The target is a gamma-glutamylcyclotransferase AIG2-like domain-containing protein from Bacillota.

Target sequence: MNDRIYSAYGSNMNLKQMKKRCPNAKVIGKGELLGYKLTFRGRNFGVANVEESKDGRVPIVLWQITEECERALDRYEGFPQLYDKVVVRVSTSTGEQEAMIYIMTEQYESMPSIPKEHYFEIIRQGYKDNNIDIMPLFVAMNNTQDELKNSKVLDDFIR

Starting minibinder: GLTKEERIAALEKETREIVAEVRALLEAGDMGYVFKINRQVRRLYKIERELAKLLGEEIDEEEIKLPDKFENDPPN

All structures, and every verdict on whether a change helped or hurt binding, were computed rather than measured.

## Design 1: V34Q + L66D

The V34Q + L66D variant was predicted to underperform its parent, the starting binder. The binder's Leu66 had nestled against the target's Gly42, Phe45, Leu82 and Tyr108, while aspartate kept only a hydrogen bond to the target's Asn44. Glutamine at position 34 still met the target's Ile114 and Met141 but lost Gln145. Trading hydrophobic side chains for polar ones probably cost favorable burial, though either substitution could have been responsible.

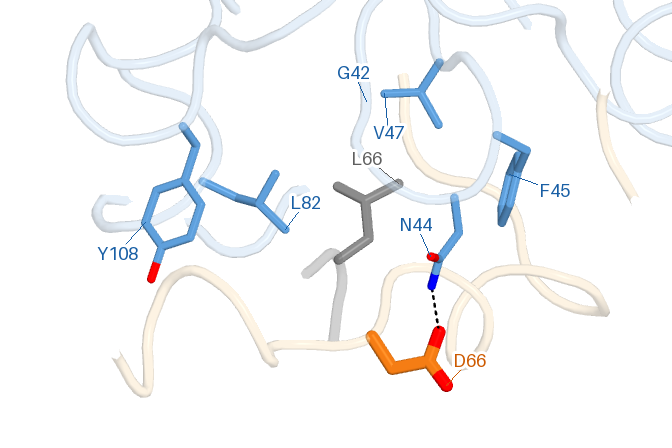
L66D near the target's Phe45, Leu82 and Tyr108, with the old side chain in gray, the new one in orange and target residues in blue. Throughout, dashed lines are the polar contacts of just the one model drawn; only those that persist from model to model count as bonds in the text.

## Design 2: F35Y

Taken alone, F35Y was expected to make the binder hold the target less tightly. The binder's Phe35, on its second helix, had lain against the target's Pro115, Lys116, Glu117, Phe120 and Met141. Tyrosine retained only Glu117. Its one extra hydroxyl may have been hard to accommodate beside the nonpolar Phe120 and Met141.

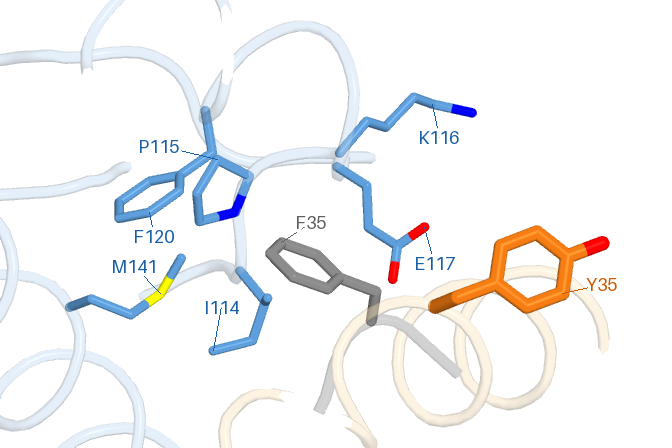
F35Y with the target's Pro115, Lys116, Glu117, Phe120 and Met141.

## Design 3: L26P + L44M + A52N

According to the prediction, L26P + L44M + A52N bound worse than the parent. The binder's Leu26 had rested on the target's Gln145, Leu148 and Lys149, whereas proline made just a backbone hydrogen bond to Gln145. Proline also tends to disrupt helices, making it the likeliest culprit. The binder's new Met44 reached the target's Leu154 as well as Phe157, and its Asn52 hydrogen-bonded to the target's Arg159, but the combination still fell short.

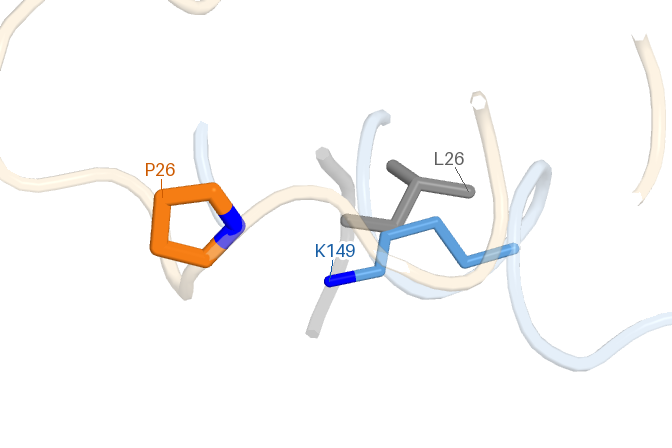
L26P near the target's Lys149, with the old binder laid onto the new pose.

## Design 4: Y45L + P75Y + N76I

Together, Y45L + P75Y + N76I were predicted to weaken binding. At position 45, leucine still touched the target's Arg43 and Phe157, but the binder's tail lost its seat. Its Pro75 had fitted against the target's Val47, Glu77, Leu82 and Tyr83, and its terminal Asn76 had hydrogen-bonded to the target's Tyr9, Ser11, Ala48 and Glu77. Now Tyr75 only grazed the target's Lys20 and Arg21, and Ile76 found no lasting partner. Losing that anchor plausibly explained the decline.

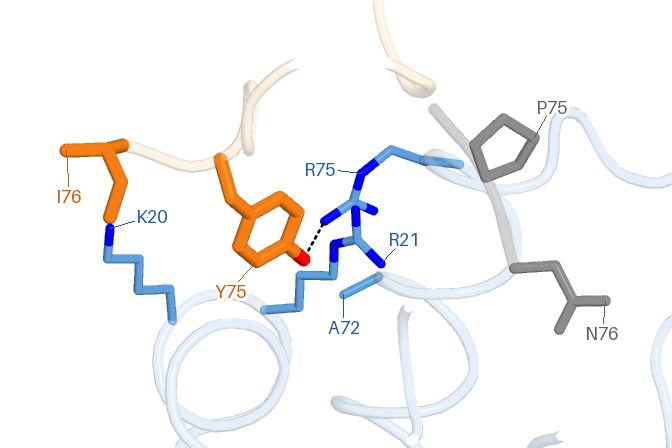
N76I and P75Y near the target's Lys20, Arg21, Ala72 and Arg75, with the old binder laid onto the new pose.

## Design 5: L26A + N38H + E71D

When L26A + N38H + E71D went into the parent, predicted binding fell sharply. Alanine at position 26 kept the target's Lys149 but no longer reached Gln145 or Leu148. The binder's Asn38 had touched the target's Ile114 and hydrogen-bonded to the Pro115 backbone; histidine leaned toward the target's Phe45 and Lys116 instead. The binder's shorter Asp71 preserved the salt bridge to Lys116 but lost Phe45. These separate losses may have added up.

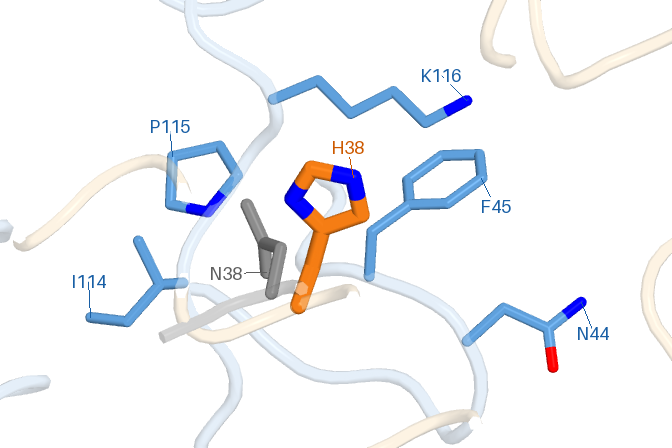
N38H among the target's Asn44, Phe45, Ile114, Pro115 and Lys116.

## Design 6: L26E + I64E

The modelled binding of L26E + I64E was far below the parent's. The variant could not be placed reliably on the target, so its contacts were unknown. The binder's Leu26 had covered the target's Leu148 and its neighbors, and its Ile64 had leaned on the target's Arg43. Glutamate might seem a good match for the target's nearby Lys149 and Arg43, but those side chains also have long nonpolar stems, which hydrophobic partners may have suited better.

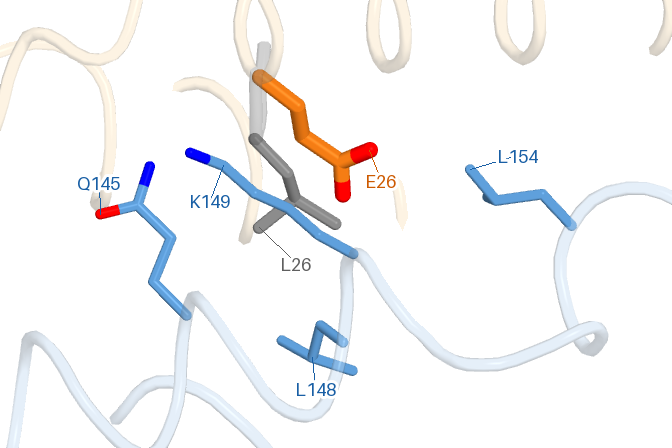
L26E with the target's Gln145, Leu148, Lys149 and Leu154.

## Design 7: R23P + V41A + E48M

R23P + V41A + E48M was expected to bind much less tightly than the parent. Again, no trustworthy arrangement of the complex emerged. The substitutions removed the partners of two target charges: the binder's Arg23 had paired with Asp155, and its Glu48 with Arg159. They also put a proline inside the first helix, which may have distorted it. The binder's Val41 had only brushed the target's Arg43.

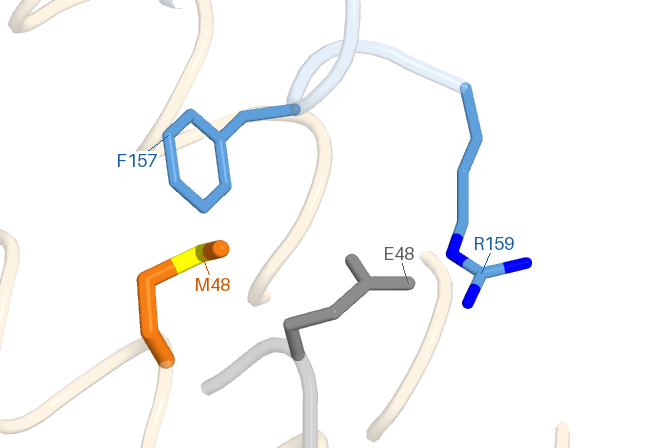
E48M near the target's Phe157 and Arg159, with the variant laid onto the earlier design's pose.

## Design 8: E71D + N76F

By the prediction, E71D + N76F bound worse than the parent. Phenylalanine at the binder's tip settled among the target's Tyr9, Glu77, Tyr83 and Tyr102, but its ring could not reproduce asparagine's side-chain hydrogen bonds to the target's Tyr9 and Ala48. This aromatic-lined site may therefore need a polar occupant. The binder's Asp71 also lacked the salt bridge to the target's Lys116 this time, so the blame could not be assigned.

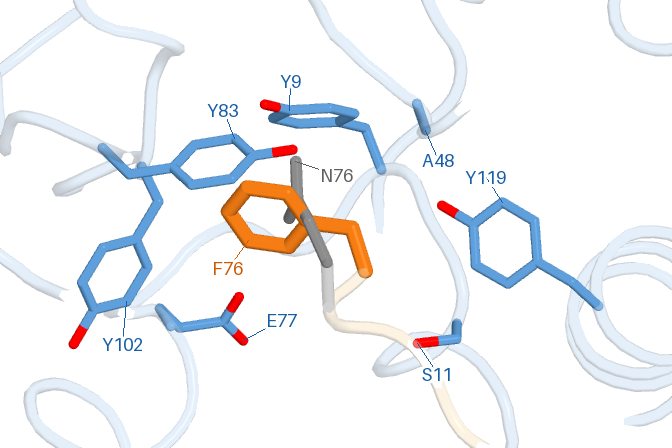
N76F among the target's Tyr9, Ser11, Ala48, Glu77, Tyr83, Tyr102 and Tyr119.

## Design 9: M31V

M31V was predicted to leave binding essentially unchanged, and the parent was kept. The binder's Met31 had reached the target's Phe138 and Met141, while the shorter valine only skimmed Phe138. That this cost so little suggested a peripheral contact.

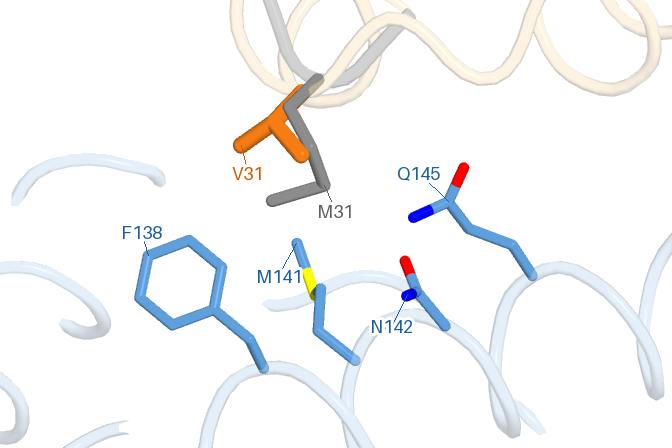
M31V beside the target's Phe138, Met141, Asn142 and Gln145.

## Design 10: E63N + P67A

With E63N + P67A introduced, predicted binding improved, and this design became the parent. Both positions lay in the binder's third helix. Alanine sat against the target's Tyr108, which proline had scarcely reached, while asparagine lost glutamate's faint contact with the target's Gln107. Nearby, the binder's Asp68 gained a hydrogen bond to the target's Asn44, and its Leu66 slipped off the target's Phe45 and Tyr108. Removing proline may have let the helix settle differently, but neither substitution was tested separately.

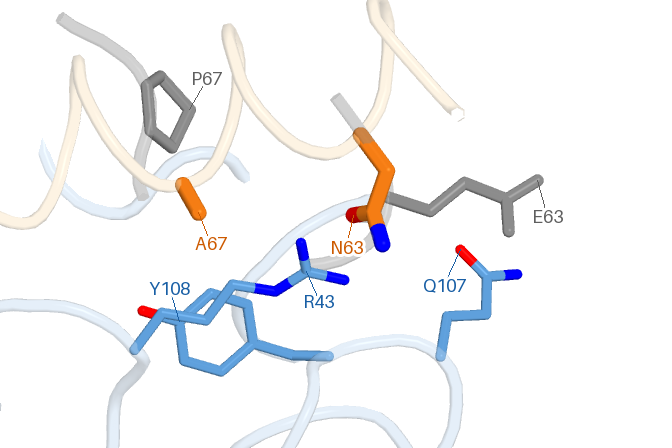
P67A and E63N near the target's Arg43, Gln107 and Tyr108.

## Design 11: L66W

The L66W variant outperformed its parent in the prediction and was carried forward. In that parent, the binder's Leu66 had made only glancing contact with the target's Gln81. Tryptophan spanned the target's Gly78, Gln81 and Leu82. The larger ring probably covered surface that leucine no longer reached, and a preference for hydrophobic bulk would also fit the decline seen when aspartate sat here.

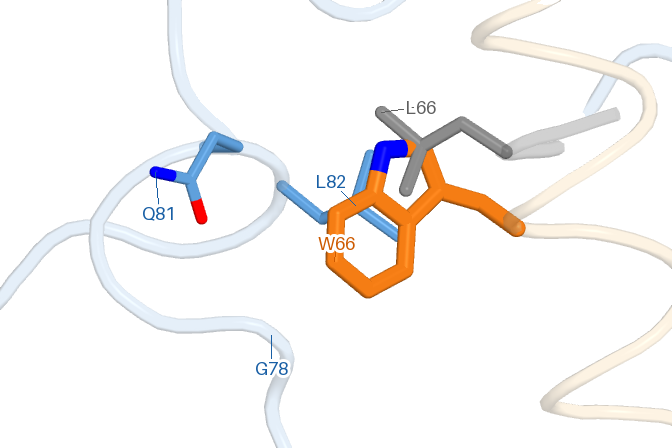
L66W beside the target's Gly78, Gln81 and Leu82.

## Design 12: L55R + K69E

L55R + K69E was expected to bind about as tightly as the parent, and was not adopted. The binder's Leu55 had touched the target's Arg159, and its Lys69 had hydrogen-bonded to the backbone of the target's Arg75. Neither replacement held a steady contact. The binder's Glu48 switched its salt bridge from the target's Arg159 to Arg43, which may have offset the losses.

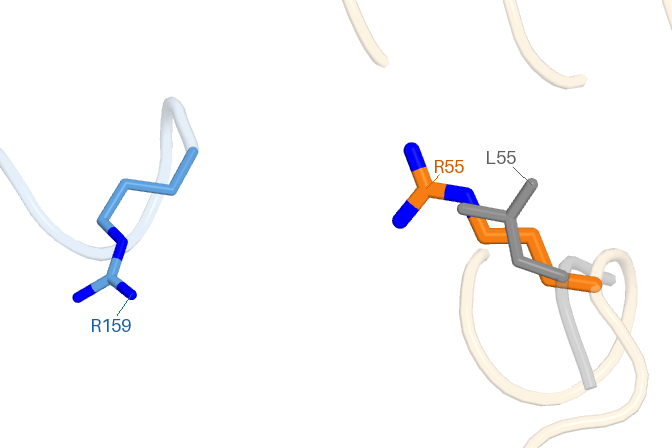
L55R near the target's Arg159.

## Design 13: F70Y

According to the prediction, F70Y bound much as the parent did, so the parent stayed. The binder's Phe70 had rested against the target's Phe45 and Leu82. Tyrosine kept Leu82, lost Phe45 and hydrogen-bonded to the backbone of the target's Tyr76 and Gly78. A polar group gives up water to form such bonds, which may be why they brought no net gain.

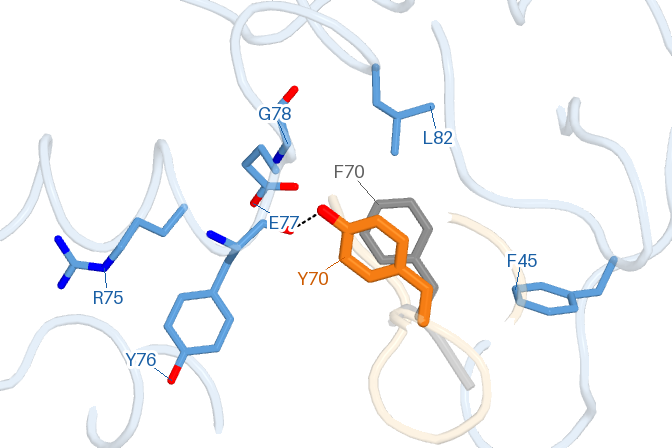
F70Y with the target's Phe45, Tyr76, Gly78 and Leu82.

## Design 14: F35K

F35K was predicted to weaken binding. The binder's Phe35 had bridged the target's Lys116, Glu117, Phe120 and Met141, but lysine made only a marginal contact with Glu117. Despite the opposite charges, no salt bridge formed. As with tyrosine, leaving the target's Phe120 and Met141 was the likely cost.

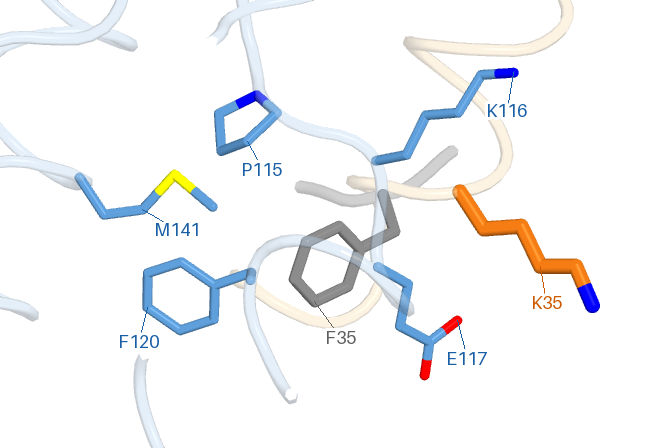
F35K with the target's Lys116, Glu117, Phe120 and Met141.

## Design 15: F35M + E57D

When F35M + E57D entered the parent, modelled binding dropped steeply. Aspartate at position 57 kept the salt bridge to the target's Arg159, which pointed suspicion at position 35. There methionine, although hydrophobic, touched only the target's Glu117, and the binder's neighboring Val34 lost the target's Met141 and Gln145. The site seemed to need phenylalanine's flat shape as well as its nonpolar character, though the contacts did not explain why this drop was so large.

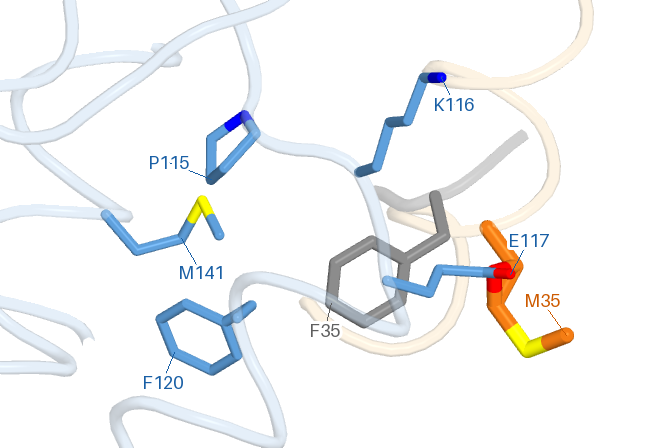
F35M with the target's Lys116, Glu117, Phe120 and Met141.

## Design 16: R23L + E48V + F70W

The predicted binding of R23L + E48V + F70W trailed the parent's. Tryptophan at position 70 spread beyond the target's Phe45 and Leu82 to Val47, Glu77, Tyr83 and Tyr108. The binder's Leu23 touched the target's Leu154 and its Val48 touched Phe157, but the salt bridges to Asp155 and Arg159 were gone. Those losses may have outweighed the added surface, or tryptophan may itself have fitted poorly.

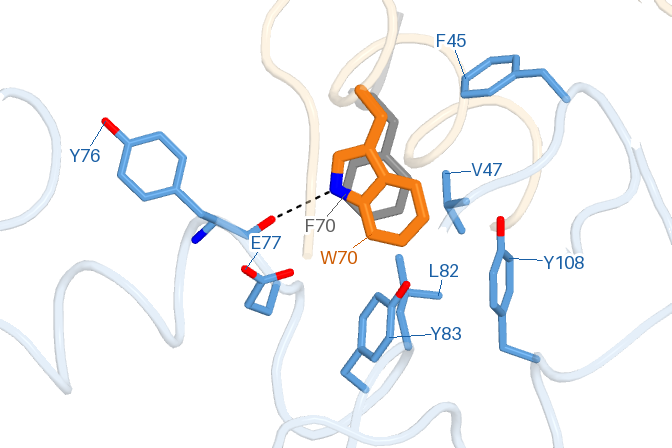
F70W among the target's Phe45, Val47, Tyr76, Glu77, Leu82, Tyr83 and Tyr108.

## Design 17: V34A + R42E + F70Y

V34A + R42E + F70Y was expected to bind more tightly than the parent, and replaced it. The binder's Arg42 had lain against the target's Phe45 and the like-charged Lys116; glutamate kept both contacts and added a salt bridge to Lys116. The binder's Tyr70 again bonded to the backbone of the target's Tyr76 and Gly78, now without losing Phe45. Alanine at position 34 largely withdrew from the target's Ile114, Met141 and Gln145. Since F70Y alone had been neutral, the charge reversal was an appealing explanation, but it was never isolated.

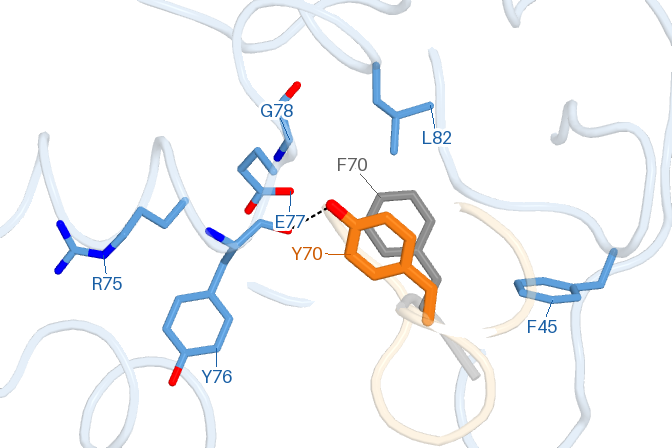
F70Y beside the target's Phe45, Arg75, Tyr76, Glu77, Gly78 and Leu82.

## The final design and the target's preferences

Design 17 was the best overall, with a confidently modelled interface and far better predicted binding than the starting binder. It carried V34A + R42E + E63N + L66W + P67A + F70Y.

Final sequence: GLTKEERIAALEKETREIVAEVRALLEAGDMGYAFKINRQVERLYKIERELAKLLGEEIDEENIKWADKYENDPPN

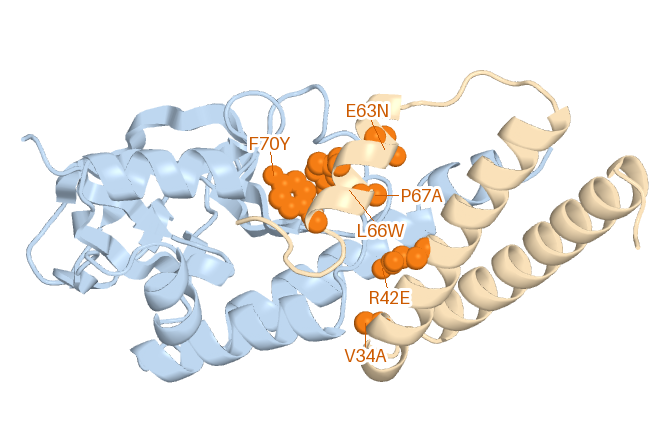
The whole final complex, with the target in pale blue, the binder in pale orange and the side chains that differ from the start as orange spheres.

The clearest evidence came from single substitutions. The predictions favored phenylalanine at binder position 35, against the target's Phe120 and Met141, and tryptophan at 66, which ended up over the target's Phe45, Val47, Leu82 and Tyr108. Position 70 accepted either phenylalanine or tyrosine, and position 31 tolerated a smaller side chain.

Combined substitutions gave softer guidance. They favored keeping the binder's Leu26 against the target's Leu148, and its Pro75 and polar Asn76 seated by the target's Tyr83 and Tyr9. They also favored complementary charges, with the binder's Arg23 facing Asp155, Glu48 facing Arg159, and Glu42 and Glu71 facing Lys116.

The predictions argued against prolines within the binder's helices, acidic residues at its hydrophobic positions 26 and 66, and swapping its salt bridges or terminal hydrogen bonds for nonpolar contact. Even seemingly conservative replacements for the binder's Phe35 were best avoided.